# Side-chain swaps in a nanobody against a SecDF P1 head subdomain protein

The target is a SecDF P1 head subdomain-containing protein from Alloalcanivorax.

Target sequence: MWRCVWGILFAVSATATMAAEPNPVAKQGEAFRVSPACLASAEAGVEDQTGLPVLYIRLDGAGGELLHDFTASRVGHTMRLVDGSGEPLMASAPVIQSPLDRALMLTGFESRREAEAVAKRLRRGDGACGPL

Starting nanobody, numbered sequentially rather than by an antibody scheme: QVKLQESGGGLVQPGESLTLSCAVSVRSISDWALGWYRQAPGKQREMVASIYAFGLPKYLDSVKGRFTVSRDNTKNTVKLQMNSLKPEDTAIYYCNAKDLVSPKGDKYWGQGTQVTVSS

Co-folded model of the target and the binder:
């Protein structure tokens, strides 16, 4: 029978590091709804230099102010753009590189047809624009 | 009207670095797509780097890891940090700006700045 009475306060504080925090970027991804309430236009196209499919979004003046106010304090964070039903407009949650205003060019579509389908969803959506 | 002014070009040796800067004479670049293009003698102009307010920058494959594009909305500038320069990077470098609010998607070009990497 093993009776090891080691009264050593083994500093097993190294084992306290086993619980890793989730990726901070994933925790900070906030959503912004775009709907007909602030949508001035949504048009699929191709980027001239790459030929890749894109979606051009323009908000109205009020929508642009909401987006600017939301992004101005969140540079370096991720943001998800969603439609009226909460469906993402893009496959990823890109980083906010600088404050946004009212015009966006979204990328990452597999085809122009996919970008146009998203544009149609935006024109039909419900709900107020802005942070969720 | 809209003017783009490049600076920071010059003559350098292989492995050295340069920083290009472009001042954009607009109220705010927030609604603009910005980029750097280059054209070597006898070649077509090619995209080097593109930067947006939202999303990751894009790079020409041959400059990835060596070049970094950035923007400063408070100074209405876009910069290109060019590290580990090679003779093949010799070209005139042009700043480009596209107004995303404009119905036409109007594009503007600077006059260019020469970058020469000695062979």
């Amino acid at each position: 029978m093993w009776r090891c009475v080691w009264g050593i306060l083994f500093a097993v504080s190294a084992t306290a590091t086993m619980a890793a925090e989730p990726n901070p970027v994933a925790k900070q991804g906030e959503a912004f709804r775009v709907s007909p309430a602030c949508l001035a236009s949504a048009e699929a196209g191709v980027e001239d230099q790459t030929g890749l499919p894109v979606l051009y979004i323009r908000l109205d003046g009020a929508g642009g102010e909401l987006l600017h106010d939301f992004t101005a304090s969140r540079v370096g964070h991720t943001m998800r753009l969603v439609d009226g039903s909460g469906e993402p407009l893009m496959a990823s949650a890109p980083v906010i590189q600088s404050p946004l205003d009212r015009a966006l060019m979204l990328t990452g579509f597999e085809s122009r047809r996919e970008a146009e389908a998203v544009a149609k969803r935006l024109r039909r959506g419900d709900g107020a624009c802005g942070p969720l | 009207q809209v003017k783009l002014q490049e600076s920071g070009g010059g003559l350098v040796q292989p492995g050295e670095s340069l920083t290009l800067s472009c001042a954009v004479s607009v109220r705010s670049i927030s609604d603009w797509a910005l980029g750097w293009y280059r054209q070597a003698p006898g070649k077509q102009r090619e995209m080097v780097a593109s930067i947006y307010a939202f999303g990751l920058p894009k790079y020409l494959d041959s400059v990835k890891g060596r070049f970094t594009v950035s923007r400063d909305n408070t100074k209405n500038t876009v910069k290109l940090q060019m590290n580990s320069l090679k003779p093949e990077d010799t070209a005139i470098y042009y700043c480009n700006a596209k107004d995303l609010v404009s119905p036409k998607g109007d594009k503007y070009w600077g006059q260019g700045t020469q970058v020469t990497v000695s062979s």

All structures and binding effects described here are predicted by computation, and none has been measured.

1. S102W is a poorer predicted binder than the starting design, which remains the parent sequence. The binder's Ser102, in CDR3, only grazes target Arg58. With tryptophan in its place, the complex cannot be modelled reliably. The large indole ring may be hard to accommodate here, but so slight an original contact does not explain the loss.

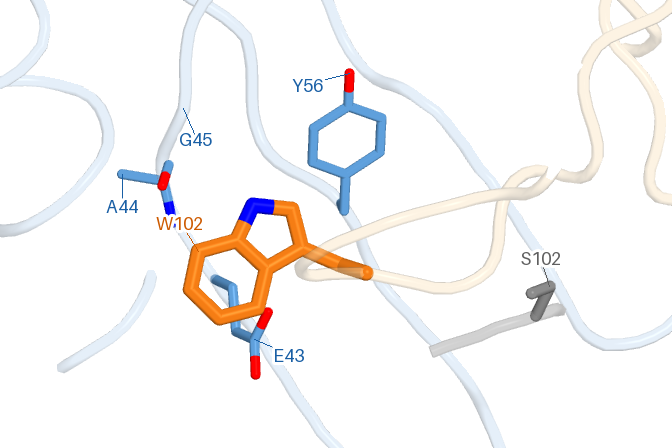
S102W overlaid on the earlier design's pose near target Glu43, Ala44, Gly45 and Tyr56, with the old side chain gray, the new one orange and target residues blue. In every panel, a dashed line is a polar contact in that particular model; the text follows the consensus of the predictions, so the two can differ.

2. K58R ranks far better and becomes the parent sequence. The binder's Lys58, in CDR2, forms a salt bridge with target Glu47, whereas the arginine in this model only brushes target Glu47, Thr50 and Leu52. Binder Tyr52 gives up its hydrogen bond to target Glu47, settles against target Leu100 and bonds to the backbone of target Ala103. Binder Asp31 gains a hydrogen bond to the backbone of target Asp101. The arginine's own contacts do not account for the gain, which may come from this resettling of other residues.

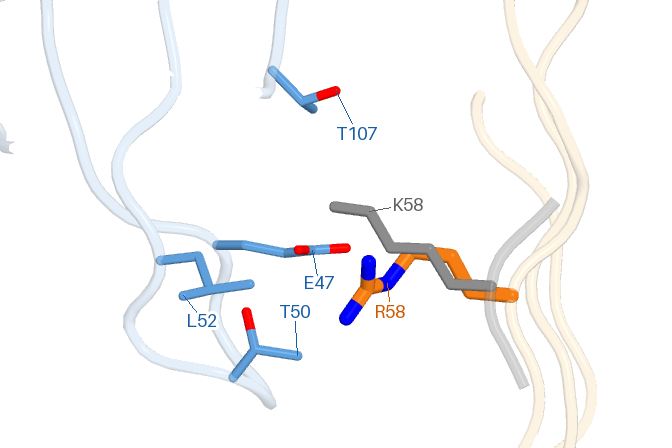
K58R beside target Glu47, Thr50, Leu52 and Thr107.

3. K98Y comes out far behind in the prediction and is dropped. The binder's Lys98, in CDR3, hydrogen-bonds to Tyr56 on a target strand. The mutant yields no dependable structure of the complex. Tyrosine can also donate a hydrogen bond, but its rigid ring probably fits poorly where a slender, flexible chain reaches the target.

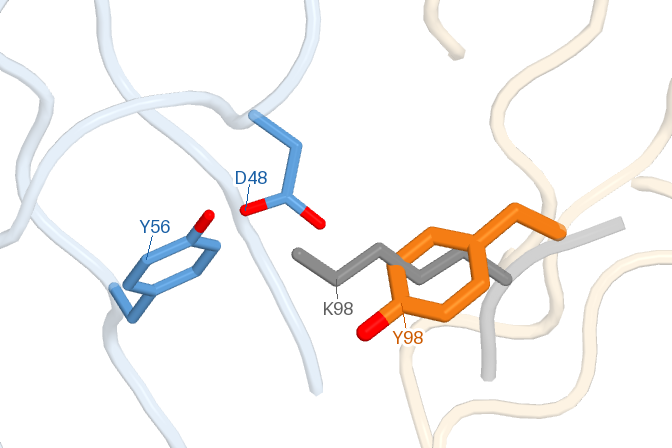
K98Y with target Asp48 and Tyr56.

4. A53E+V101W ranks worse, and neither swap is kept. The binder's Ala53, in CDR2, pairs its backbone with those of target Gln97 and Ser98 and lies against target Ser98 and Leu100. Glutamate keeps the Gln97 pairing and hydrogen-bonds to Ser98, but loses the Ser98 backbone pairing and the Leu100 contact. In CDR3, Trp101 retains valine's backbone hydrogen bond to target Arg58 and its contact with target Arg102, and also leans on that Arg58. The binder shifts on the target, weakening the hold of its Asp31 and Tyr52 on the target's Leu100–Arg102 loop. Either larger side chain could be responsible.

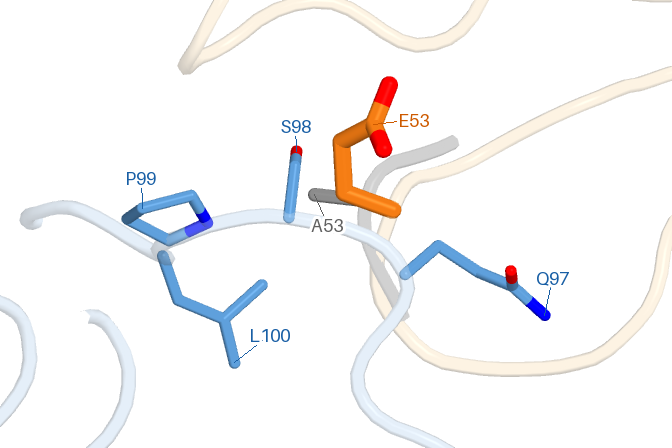
A53E next to target Gln97, Ser98, Pro99 and Leu100.

5. F54L is a better predicted binder and is carried forward as the parent sequence. The binder's Phe54, in CDR2, reaches into a hydrophobic patch that includes target Met79, Leu81, Pro94, Ile96, Leu100, Leu104 and Leu106. Leucine touches only Pro94, Ile96 and Leu100, and the hydrogen bonds from binder Ala53 and Asn73 to target Ser98 disappear. The lost contacts cannot explain an improvement. One possibility is that leucine supplies enough nonpolar surface while fitting more easily than the flat ring.

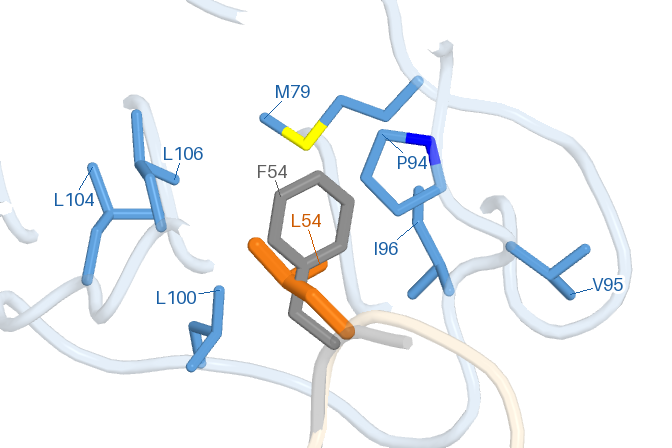
F54L among target Met79, Pro94, Val95, Ile96, Leu100, Leu104 and Leu106.

6. With L100I+P103A, predicted binding is much weaker, so the parent sequence stands. Both positions are in CDR3, where binder Leu100 rests on target Tyr56 and Met105 and binder Pro103 lies just within reach of target Arg58. No trustworthy binding arrangement emerges for the mutant. Isoleucine branches closer to the backbone than leucine, and alanine releases the constraint of the proline ring. Altered packing or a looser loop could each be the cause.

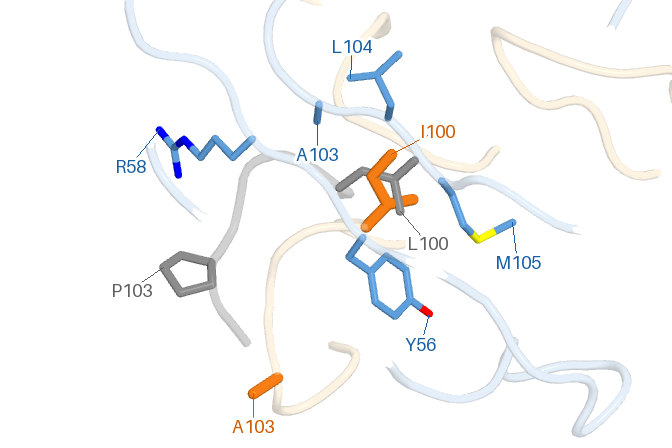
L100I+P103A with target Tyr56, Arg58, Ala103, Leu104 and Met105.

7. L100A is predicted to be very harmful and is set aside. Here the binder's Leu100 changes alone, and the complex again cannot be placed with confidence. A methyl group is probably too short to cover target Tyr56 and Met105 as leucine does. This suggests that their exposed strand surface is an important hydrophobic anchor for CDR3.

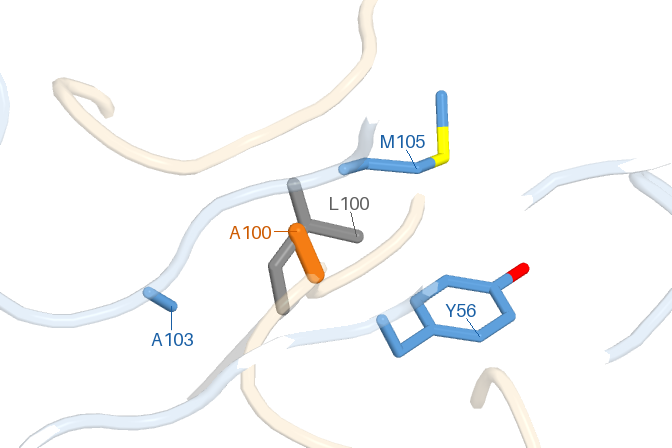
L100A facing target Tyr56, Ala103 and Met105.

8. R58K, which restores the original CDR2 residue, comes out behind in the prediction, and arginine stays. In the current parent sequence, binder Arg58 does form a salt bridge with target Glu47, and so does the lysine that replaces it. The differences lie elsewhere. Binder Ala53 regains its backbone pairing with target Ser98 and binder Leu54 reaches target Met79, but binder Tyr52 loses both its contact with target Leu100 and a hydrogen bond to the backbone of target Met105. As in mutant 2, arginine seems to favor a better seating of Tyr52, which charge alone does not provide.

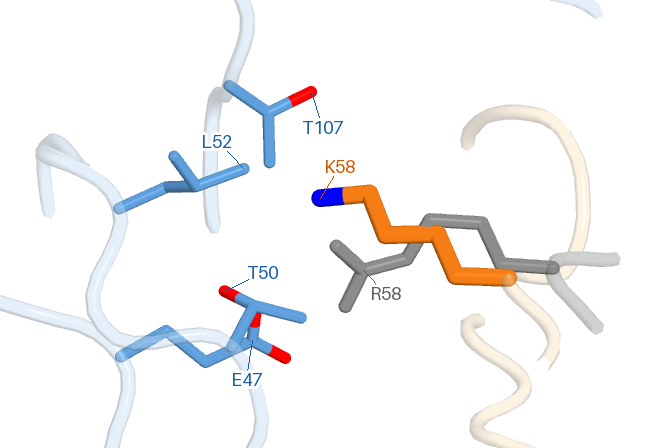
R58K alongside target Glu47, Thr50, Leu52 and Thr107.

9. D31L ranks far worse and is not retained. The binder's Asp31, in CDR1, hydrogen-bonds to the backbone of target Asp101, Arg102 and Ala103, despite lying near the like charge of that Asp101. The leucine mutant has no reliable docked structure. Leucine is similar in shape and removes the repulsion, but its side chain cannot accept hydrogen bonds. The bonds to this target loop appear to be worth more than the repulsion costs.

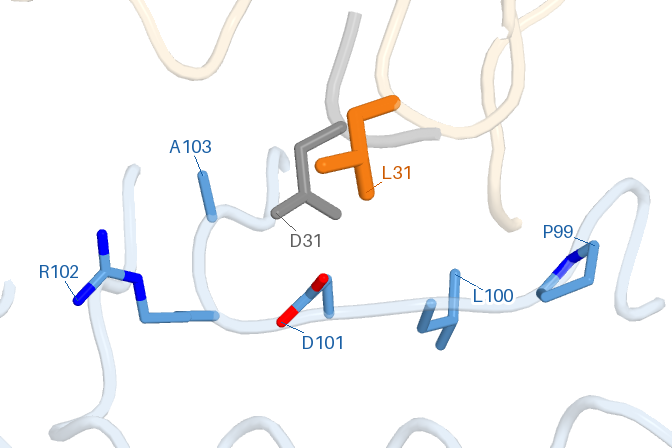
D31L at the target loop of Pro99, Leu100, Asp101, Arg102 and Ala103.

10. Y52F+A53N is a poorer predicted binder, leaving the parent sequence unchanged. In CDR2, binder Tyr52 lies against target Leu100 and Met105 and hydrogen-bonds to the backbone of target Ala103 and Met105. Phenylalanine, lacking the hydroxyl, makes neither bond and touches target Met105 and Thr107. Binder Asn53 keeps alanine's contact with target Leu100 and picks up a bond to the Ala103 backbone, but loses the backbone pairing with target Gln97. The salt bridge from binder Arg58 to target Glu47 also goes. The new amide seems not to make up for these losses, though the two swaps cannot be judged separately.

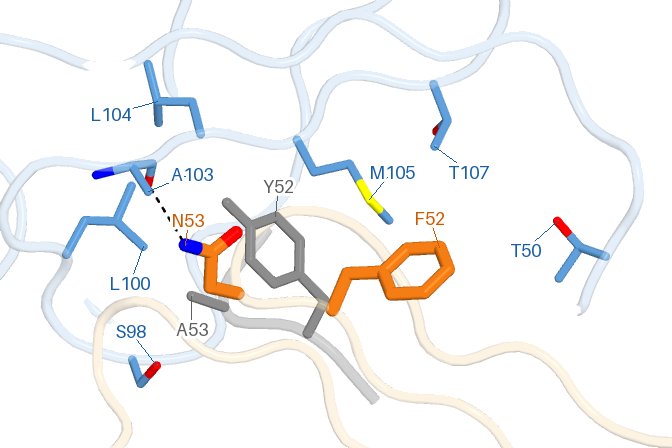
Y52F+A53N with target Thr50, Ser98, Leu100, Ala103, Leu104, Met105 and Thr107.

11. For V101P+P103R, predicted binding is far weaker, and both swaps are discarded. Binder Val101 bonds through its backbone to target Arg58 and touches target Arg102. Proline loses both interactions and touches target Ala103 instead. At binder position 103, a faint contact with target Arg58 becomes a closer one between like charges. Binder Tyr52 also loses its contact with target Leu100 and its bond to the Met105 backbone. Charge repulsion and a CDR3 reshaped by moving the proline are both plausible causes.

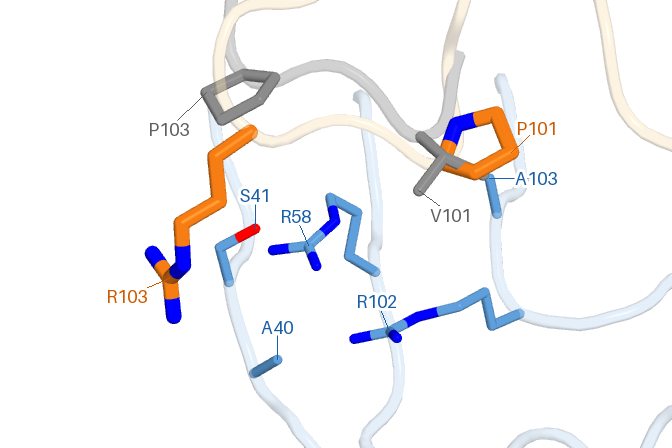
V101P+P103R near target Ala40, Ser41, Arg58, Arg102 and Ala103.

12. K98Q is predicted to be harmless, but brings no clear gain, so lysine is kept. Glutamine at binder position 98 preserves the hydrogen bond to target Tyr56. In this parent sequence, a positive charge appears dispensable there. Set beside the tyrosine of mutant 3, the result suggests that a slim, flexible polar side chain suits the site.

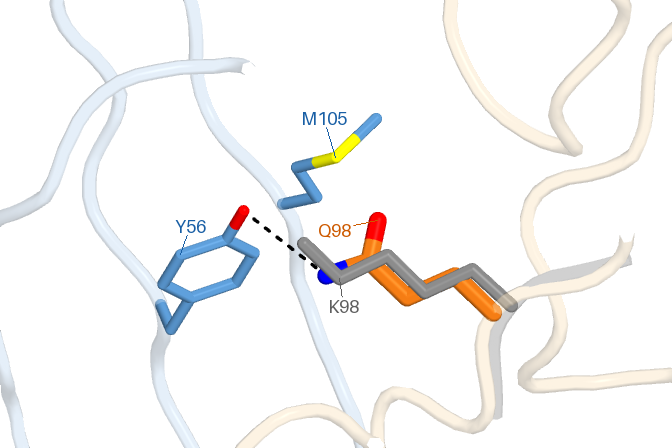
K98Q with target Tyr56 and Met105.

13. A53F is a much poorer predicted binder and goes no further. The binder's Ala53 lies against target Leu100 while its backbone pairs with that of target Gln97. With phenylalanine, the position of the binder becomes uncertain. Backbone pairing needs the chains to approach closely, which probably leaves little room for a ring. The larger residues placed here in mutants 4 and 10 fit that reading, although each came with another swap.

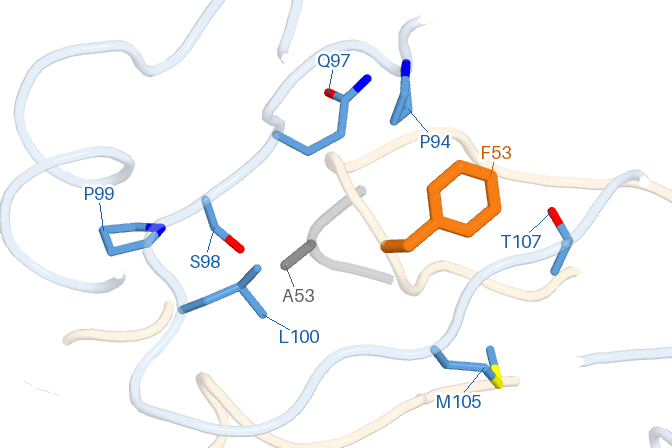
A53F overlaid on the earlier design's pose, with target Pro94, Gln97, Ser98, Pro99, Leu100, Met105 and Thr107.

14. A33V+V101L comes out ahead in the prediction and becomes the parent sequence. In CDR1, binder Ala33 scarcely reaches target Met105, whereas valine sits against it. In CDR3, binder Leu101 keeps the backbone hydrogen bond to target Arg58 and the contact with target Arg102, and extends to target Ala103. Binder Ser28 gains a hydrogen bond to target Asp101, which binder Ser30 now touches too. Both swaps add a little nonpolar bulk and plausibly fill gaps, but this mutant cannot divide the credit between them.

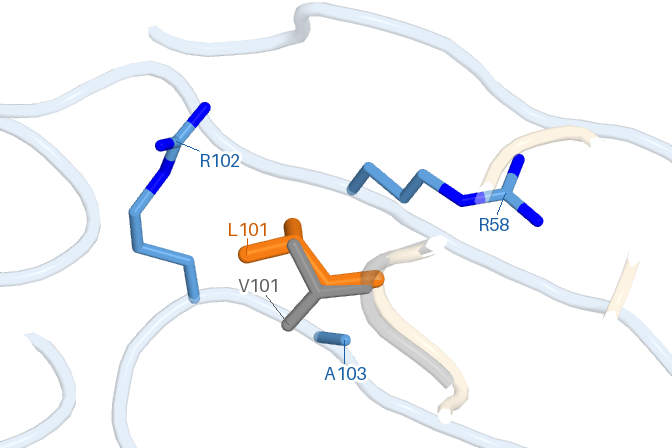
V101L beside target Arg58, Arg102 and Ala103.

15. L101G ranks about the same, and the parent sequence keeps leucine. Glycine at binder position 101 gives up the packing against target Arg102 and Ala103, and its backbone bonds to target Arg102 instead of Arg58. Binder Leu100 and Ser102 lose their backbone bonds to target Arg58 as well. These contacts appear to be replaceable. Since the side chain can go at little predicted cost, A33V may have supplied much of the preceding gain, though it is never tested alone.

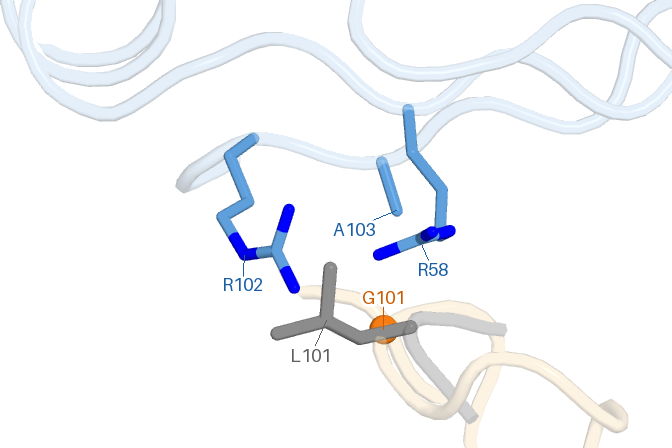
L101G with target Arg58, Arg102 and Ala103.

16. L100A, made this time in the newer parent sequence, ranks far worse and is not adopted. Binder Leu100 covers target Tyr56 and Met105 and bonds through its backbone to target Arg58. As in mutant 7, alanine leaves no credible model of the complex. The added contact between binder Val33 and target Met105 evidently cannot stand in for this leucine.

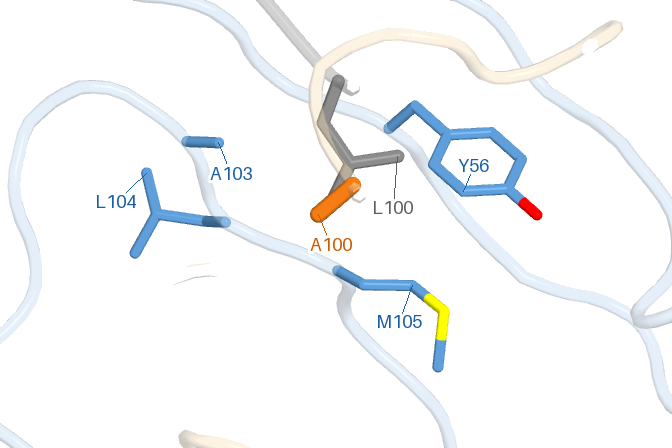
L100A opposite target Tyr56, Ala103, Leu104 and Met105.

17. K98R+L101G comes out far behind in the prediction, and the parent sequence is retained. Binder Lys98 now forms a salt bridge with target Asp48 as well as its hydrogen bond to target Tyr56. Arginine keeps that bond and lies against Tyr56, but loses the bridge. Binder Gly101 keeps the backbone bond to target Arg58 while losing leucine's packing, and binder Ser28 and Ser30 let go of target Asp101. Because L101G alone is neutral, suspicion falls on K98R, by itself or together with the glycine. Glutamine's tolerance in mutant 12 suggests that the broad guanidinium group may matter more than the missing bridge.

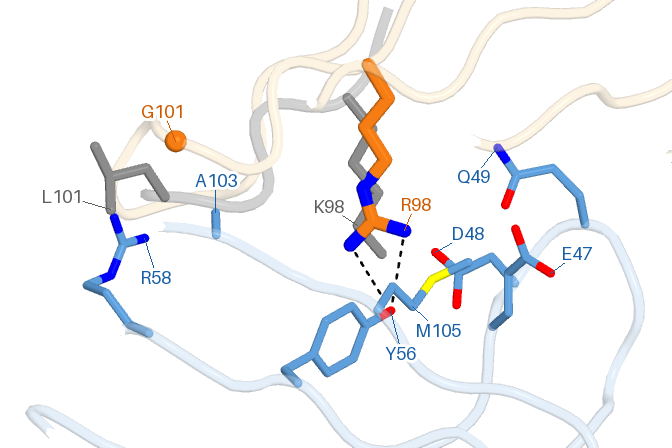
K98R+L101G with target Glu47, Asp48, Gln49, Tyr56, Arg58, Ala103 and Met105.

The best design overall is mutant 14, which carries A33V+F54L+K58R+V101L. It is a far better predicted binder than the starting nanobody, and its interface is modelled with confidence.

Final sequence: QVKLQESGGGLVQPGESLTLSCAVSVRSISDWVLGWYRQAPGKQREMVASIYALGLPRYLDSVKGRFTVSRDNTKNTVKLQMNSLKPEDTAIYYCNAKDLLSPKGDKYWGQGTQVTVSS

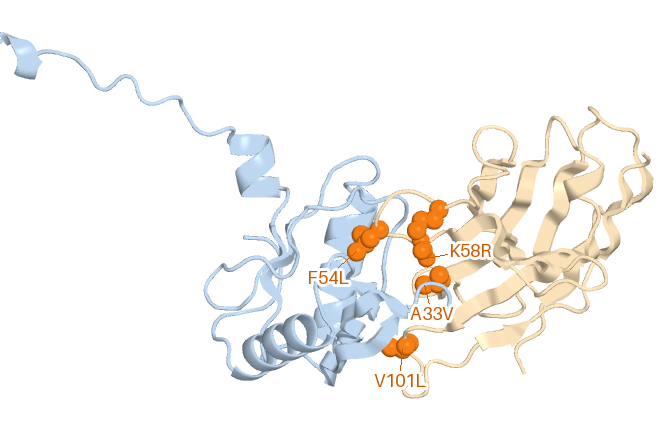
The whole final complex, with the target pale blue, the binder pale orange and the side chains that differ from the start as orange spheres.

The predictions favor a binder that covers the target's hydrophobic surfaces with moderately sized side chains. Target Tyr56 and Met105 call for leucine at binder position 100, and the best design adds valine at 33 against Met105. The patch around target Pro94, Ile96 and Leu100 prefers leucine to phenylalanine at binder position 54. Beside it, a small alanine at 53 and glycine at 55 accompany backbone pairing with the target's Val95–Ser98 stretch.

Among polar contacts, the predictions favor binder Asp31 against the backbone of target Asp101–Ala103, and arginine over lysine at binder position 58, facing target Glu47. Binder Tyr52 appears to contribute both ring packing and a hydrogen bond to the target backbone. Binder position 98 suits a slender polar chain that reaches target Tyr56, such as lysine or glutamine, while position 101 accepts either leucine or glycine.

The swaps to avoid, on these predictions, are large rings at binder positions 53, 98 and 102, truncation of binder Leu100, and a nonpolar replacement for binder Asp31. Evidence from paired swaps also argues, less directly, against arginine at binder position 98, removing the hydroxyl of binder Tyr52, moving the CDR3 proline, or placing a positive charge beside target Arg58.